# Shaping a nanobody to a helical patch on a Cro/CI family regulator

The site on this Cro/CI family transcriptional regulator from Comamonadaceae posed a problem of mixed chemistry. A binder had to cover a largely nonpolar, mostly helical surface while accommodating the charged side chains within and around it. All complexes here were modeled, so structures and binding outcomes alike are predictions, not measurements.

Target sequence: MKHEKIISDLGGVSEVARLCEVTPQAVSQWTGVNPENGEKREIPKARLMYLKAIRPDVFATTTASIDAEKAAA

Starting nanobody: QVQLVESGGGLVQAGGSLRLSCAASGFTSSRLVMWWYRQAPGKEREWVAAIGSSGSRTWYADSVKGRFTISRDNAKNTVYLQMNSLKPEDTAVYYCNVIEILARPDAYAYWGQGTQVTVSA

Folding the sequences together gives this model.
Amino acid sequence: MKHEKIISDLGGVSEVARLCEVTPQAVSQWTGVNPENGEKREIPKARLMYLKAIRPDVFATTTASIDAEKAAA
Amino acid sequence: QVQLVESGGGLVQAGGSLRLSCAASGFTSSRLVMWWYRQAPGKEREWVAAIGSSGSRTWYADSVKGRFTISRDNAKNTVYLQMNSLKPEDTAVYYCNVIEILARPDAYAYWGQGTQVTVSA
């Protein structure tokens, strides 16, 4: 699951910024591709888990990327 | 010393019922969002049900709606999954997942070791 879709399903950059109490600019840095290595940017783990906790409805339909994160924990 | 202990799994005939428990201890916060997942052999882990920290909001996967009920006892920090009308395709290891909200906007996830549910035809 791409984290850009998670942000979109949550209501977009501004809504995620409101939920996480950060600026929209900070949320924008969680998406896109890092131009130096080509890797996709991601929502920070603690913020992703917080979003999962407060919006279970969104994450109930996006299981694969969350399971990958639990393996690293 | 966070601990999650799943129990209640076993062998049951199709059409039968089982009740799973997930007891959580060692958390510093009472803000715990609890989820059940399952994984059948050779398949990806899939979400089954979730319950909010107060217990008033619940969510279910379409494949279990109407058959499974999630509930919680906040005094014991324990979540239950009542599984009725069980089918062979419900056979899986069932995992408890707990997300602890420490301070906004930070949360951490924990997983139990799993409990086996086997539904025979």

Numbering is sequential along each chain, not by an antibody scheme. Each variant was built on the reference, the best design up to that point.

## N97→Q

N97, in the binder's CDR3, hydrogen-bonded to target K52. Per the model, N97→Q enhanced recognition of the target, and it was carried forward. Glutamine kept that bond and added one to target E69, probably because its extra methylene let the amide reach both.

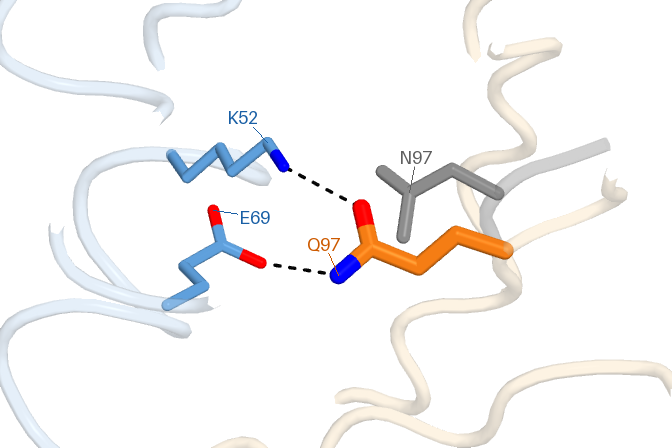
N97→Q beside target K52 and E69, with the old side chain gray, the new one orange and target residues blue. In every panel, a dashed line is a polar contact in that particular model; the description keeps to bonds found in a majority of the models.

## I99→L, P105→L, D106→E, A107→I

In CDR3, I99 touched target M49, K52 and A53, and P105 met C20, R47 and Y50. D106 formed a salt bridge with target R47, while A107 lay against M49 and Y50, backbone-bonded to A46. Basically, these mutations pushed predicted binding sharply downward. No reliable complex emerged. Branched isoleucine may have crowded alanine's spot, though no mutation was isolated.

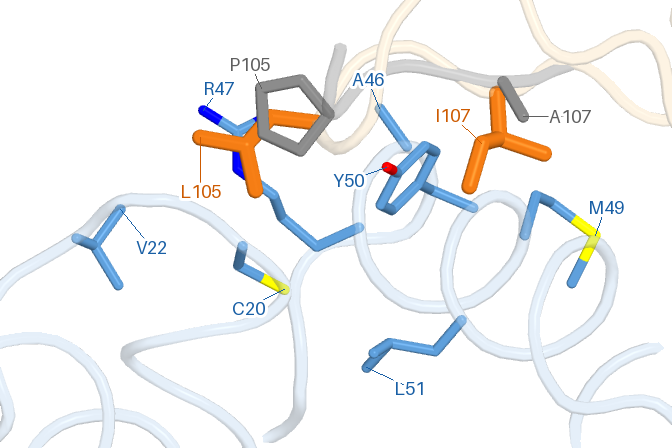
Overlay of A107→I and P105→L near target C20, A46, R47, M49 and Y50.

## W59→L, I99→E, P105→S, D106→W

W59, in CDR2, covered target P56, D57 and A60, while I99, P105 and D106 lined the stretch from target A46 to A53. The binder bearing these mutations was predicted to stick far worse than the reference. Its placement was uncertain. Shrinking the tryptophan and putting a carboxylate at nonpolar position 99 were both plausible costs.

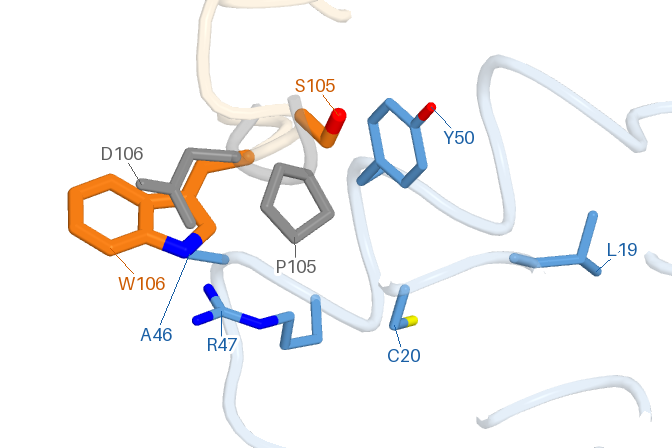
Overlay of P105→S and D106→W near target C20, A46, R47 and Y50.

## D106→K

Binder D106 touched target A46 and paired with R47. With D106→K introduced, predicted affinity held about steady, and the reference stayed. Lysine gave up the salt bridge but still touched A46, as binder Y108 now did too. The ion pair apparently contributed little, as is common near solvent.

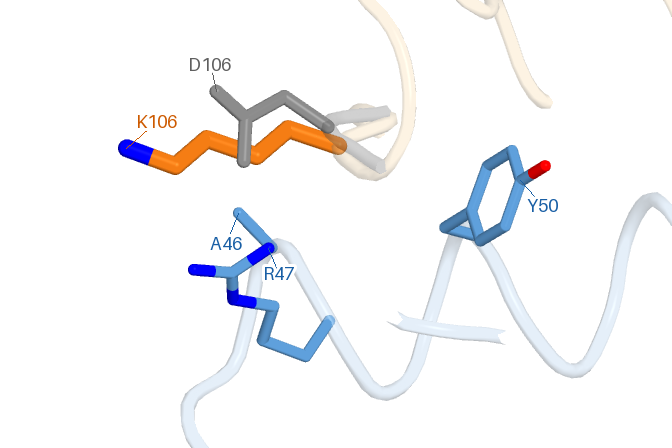
D106→K beside target A46, R47 and Y50.

## W59→F, I99→Y, Y108→L, A109→T

W59 covered target P56, D57 and A60. Binder I99 and A109 rested against target M49, which Y108 only grazed. The model's verdict on this set was severely impaired binding. Without a dependable structure, I could only suspect the smaller ring at 59 or the added bulk around M49.

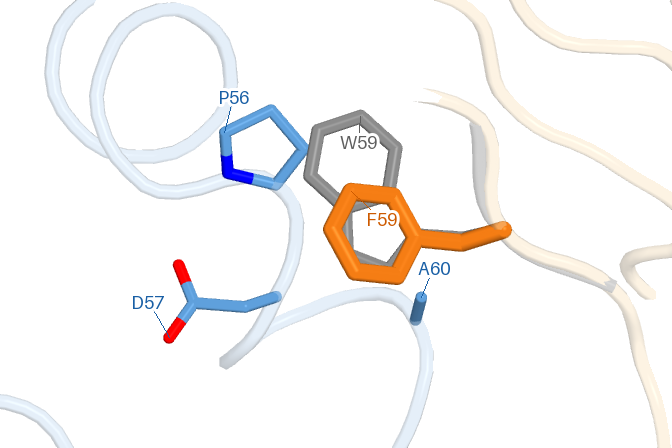
Overlay of W59→F near target P56, D57 and A60.

## V33→S, G52→S, I99→L, A103→P

V33, in CDR1, touched target A53, and I99 touched M49, K52 and A53. Binder G52 and A103 had no persistent contacts. Now, with these mutations, predicted binding got better, and the variant became the reference.

S33 still met target A53, and L99 kept K52 and A53 but left M49. Binder P105 gained a backbone hydrogen bond to target R47, and binder Y37 bonded to target D67, while binder R104 lost its salt bridge to E21. Proline at 103 may have helped organize the loop, but no single mutation could take the credit.

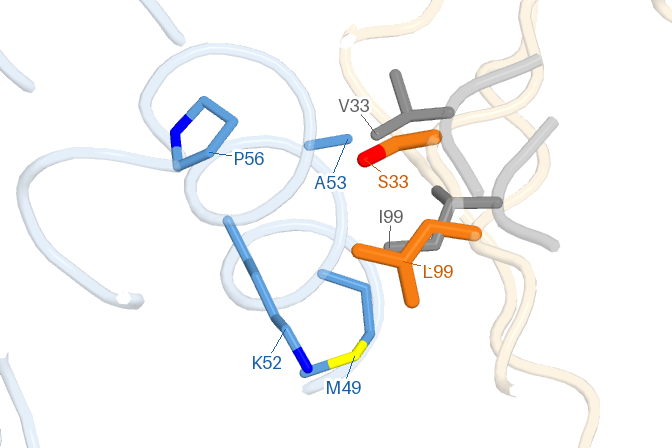
I99→L and V33→S beside target M49, K52, A53 and P56.

## W59→N, Q97→N, P105→M, A107→I

W59 covered the target's P56 patch, Q97 bonded to K52, and P105 and A107 both met target Y50. Per the model, this combination greatly impaired recognition. The binder could not be placed reliably, perhaps because it lost the broad indole or again carried isoleucine at 107.

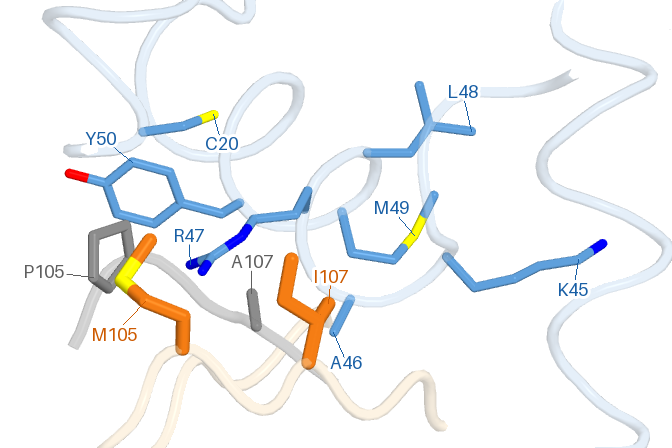
Overlay of P105→M and A107→I near target C20, A46, R47, M49 and Y50.

## Q97→E, L99→Q, P105→L, A109→Q

Q97 and L99 met target K52, P105 lay against C20, E21 and Y50, and A109 touched M49. Basically, the set drove predicted binding far downward, leaving no trustworthy complex. Glutamate might seem a natural partner for lysine, but polar glutamines at 99 and 109 could have spoiled the nonpolar contacts nearby.

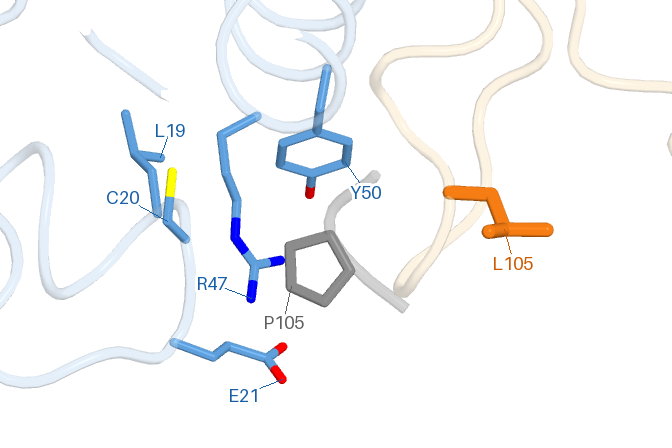
Overlay of P105→L near target C20, E21, R47 and Y50.

## S33→V, S52→G, Q97→N, L99→I

S33 and L99 touched target A53, Q97 bonded to K52, and binder S52 had no lasting partner. The binder bearing these reversions was expected to stick far worse than the reference, and its position was poorly defined. It was simply the starting design plus A103→P, so that proline evidently did not suffice alone.

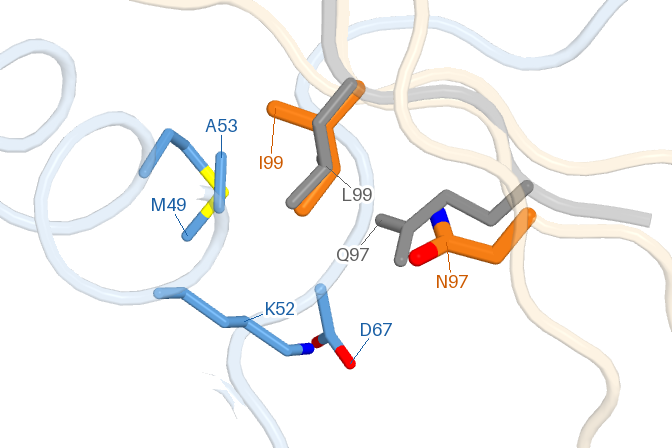
L99→I and Q97→N beside target M49, K52, A53 and D67.

## L102→G

L102, in CDR3, made no lasting contact with the target. With L102→G introduced, predicted affinity rose, and the mutation was kept. Glycine made no contact either, but binder Y108 settled against target A46. Meanwhile binder D106 lost its salt bridge to R47, and binder W35 lost contact with A60. These shifts did not clearly explain the gain; glycine may have eased the loop's turn.

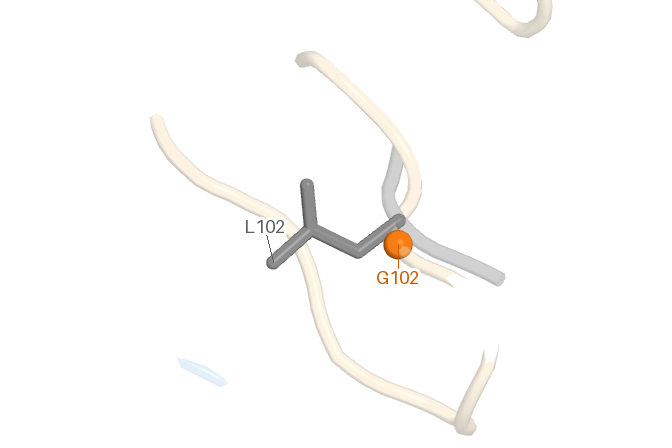
Close-up of L102→G in the binder.

## A50→Y, I101→V, D106→N, A107→P

Binder A50 brushed target P56, I101 touched Y50 and A53, and D106 and A107 met A46. The model returned severely impaired binding for this set, with no credible arrangement. Proline lacks an amide hydrogen and could have broken the backbone bond from 107 to target A46, although tyrosine at 50 also added considerable bulk.

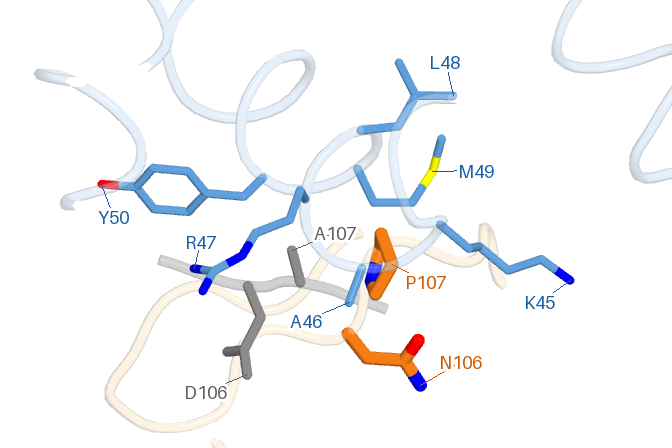
Overlay of A107→P and D106→N near target A46, R47, M49 and Y50.

## L99→Q, P105→Y, D106→F, Y108→F

L99 touched target K52 and A53, P105 met C20, E21 and Y50, and D106 and Y108 touched A46. Now, for this group, predicted binding got much worse. The complex was too uncertain to interpret, though L99→Q again put a polar amide at a nonpolar contact.

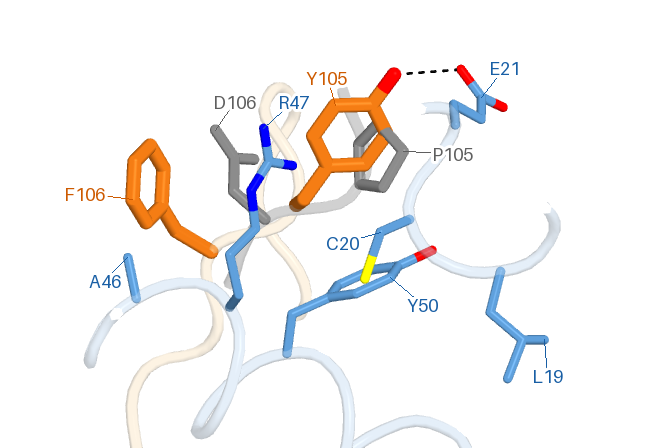
P105→Y and D106→F beside target C20, E21, A46, R47 and Y50.

## Q97→E, P105→H, D106→L, A109→W

These binder positions ran along target K52, Y50, A46 and M49, respectively. Per the model, the mutations badly impaired recognition. The binder shifted: E97 paired with target R41, W109 met Q29, and H105 and L106 lost steady contact. Tryptophan may have been too large to sit against M49.

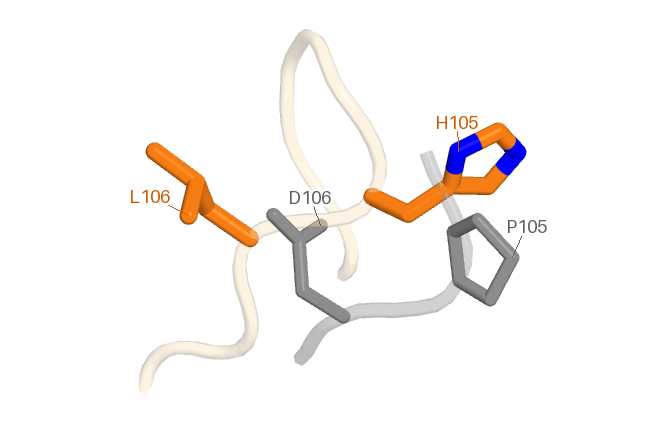
Overlay of P105→H and D106→L in the binder.

## M34→Y, R104→S, P105→Y, D106→K

Binder M34 and R104 had no steady partners in the reference. P105 met target C20, E21 and Y50 and was backbone-bonded to R47, while D106 touched A46. Basically, these mutations pushed predicted binding upward, giving a new reference.

Y105 preserved proline's contacts, S104 added a backbone hydrogen bond to target R47, and binder W35 regained A60. K106 lay against target A46 and R47 despite the like charge, and Y34 made no steady contact. Removing arginine at 104 may have made the lysine easier to accommodate, but the contributions were not separated. P105→Y had also appeared in a much poorer variant, so its context mattered.

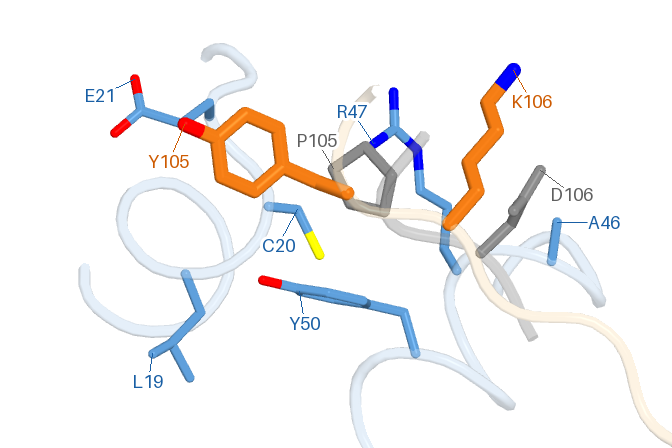
P105→Y and D106→K beside target C20, E21, A46, R47 and Y50.

## A109→R

Binder A109 rested against target M49. The binder bearing A109→R was predicted to stick far worse than the reference, and no convincing complex formed. This single mutation suggested that the spot needed a small side chain, consistent with the poor variants carrying threonine, glutamine or tryptophan there.

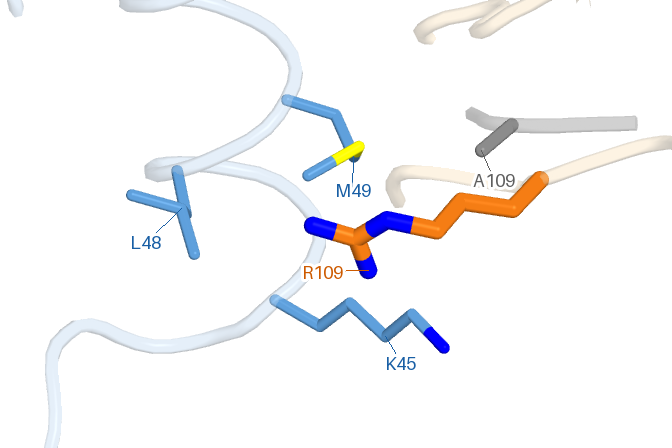
Overlay of A109→R near target K45, L48 and M49.

## S33→Y

Binder S33 touched target A53. With S33→Y introduced, predicted affinity fell steeply. Tyrosine still touched A53, and binder W47 lost contact with target T61. That small change hardly explained the drop, though the ring may have been too bulky to let the binder seat closely.

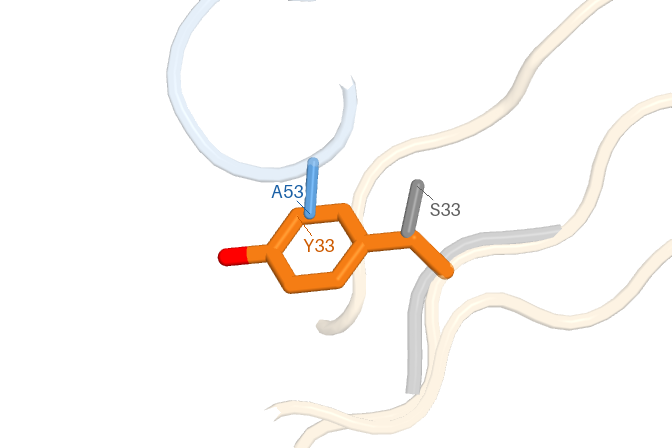
S33→Y beside target A53.

## W59→Y

Binder W59 spanned target P56, D57 and A60. Model output for W59→Y showed greatly impaired binding. The nanobody adopted a different orientation, with Y59 against target V33, P35 and G38. Aromatic character alone was apparently insufficient without the indole's breadth.

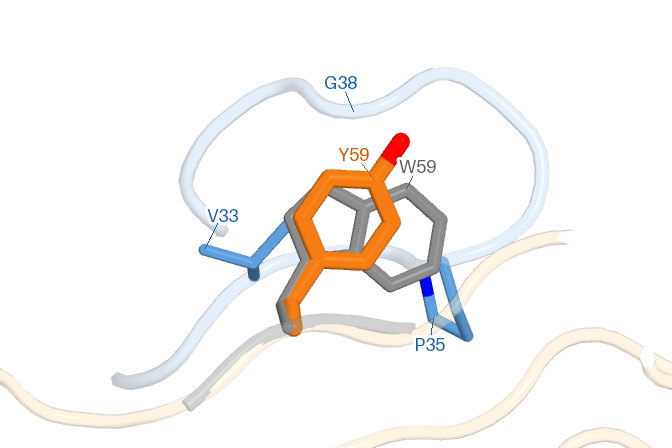
Overlay of W59→Y with target V33, P35 and G38.

## S33→A, S104→A, Y105→R, A107→N

S33 touched target A53, S104 and Y105 were backbone-bonded to R47, and Y105 and A107 met target Y50. Now, with this set, predicted binding got far worse. The binder docked differently, the mutated CDR3 residues disengaged, and A33 only grazed target P35 and E36. Arginine near target R47 and a larger, polar residue at 107 were both suspects.

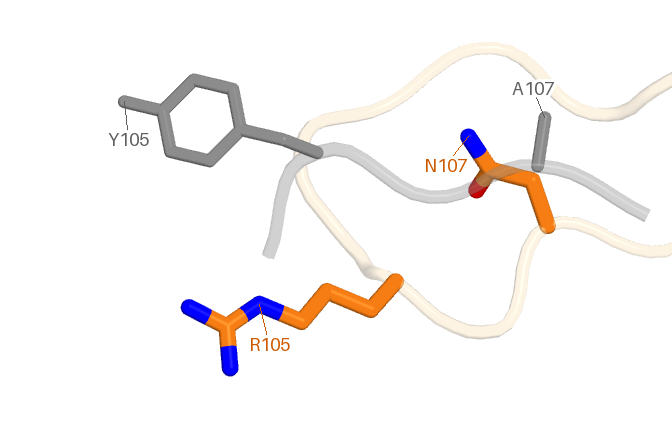
Overlay of Y105→R and A107→N in the binder.

## W59→I

The reference's W59 lay across target P56, D57 and A60. Per the model, W59→I severely impaired recognition. The binder again moved, bringing I59 to target V33 and P35. Hydrophobicity alone seemed no substitute for the large, flat ring.

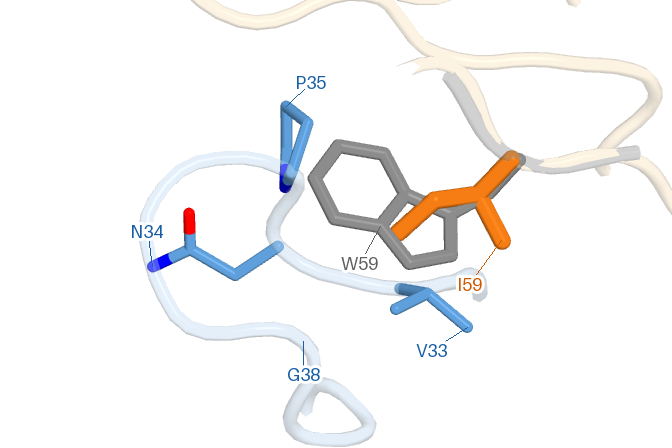
Overlay of W59→I with target V33, N34, P35 and G38.

## What this target wants from a binder

The best design overall was the one made by M34→Y, R104→S, P105→Y and D106→K, which also carried N97→Q, V33→S, G52→S, I99→L, A103→P and L102→G. It was predicted to bind far better than the start, with a confidently modeled interface.

Final nanobody: QVQLVESGGGLVQAGGSLRLSCAASGFTSSRLSYWWYRQAPGKEREWVAAISSSGSRTWYADSVKGRFTISRDNAKNTVYLQMNSLKPEDTAVYYCQVLEIGPSYKAYAYWGQGTQVTVSA

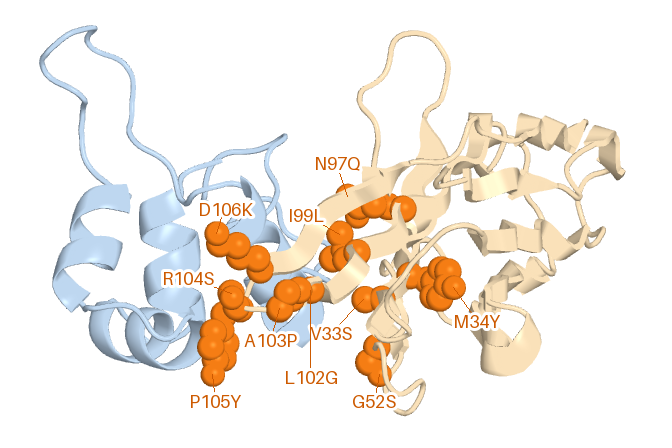
The final complex, with the target pale blue, the binder pale orange and side chains that differ from the start as orange spheres.

The predictions favored broad aromatic coverage of target P56 through T61, supplied by binder W35, W47 and W59. Only W59 was tested, and every variant replacing it fared far worse. Target K52 was served by neutral hydrogen-bonding partners, binder Y37 and Q97, with glutamine preferred over asparagine. Binder L99 and I101 gave aliphatic cover around target A53, beside a small residue at 33.

Along target A46 through Y50, the predictions favored backbone hydrogen bonds from binder 104, 105 and 107, proline or tyrosine at 105, and alanines at 107 and 109 against M49. Glycine at 102 helped without a direct contact, and the salt bridge from 106 was dispensable. They argued most directly against replacing W59, a bulky ring at 33 and arginine at 109. Polar residues at 99 and anything larger than alanine at 107 also looked unfavorable, though those were tested only alongside other mutations.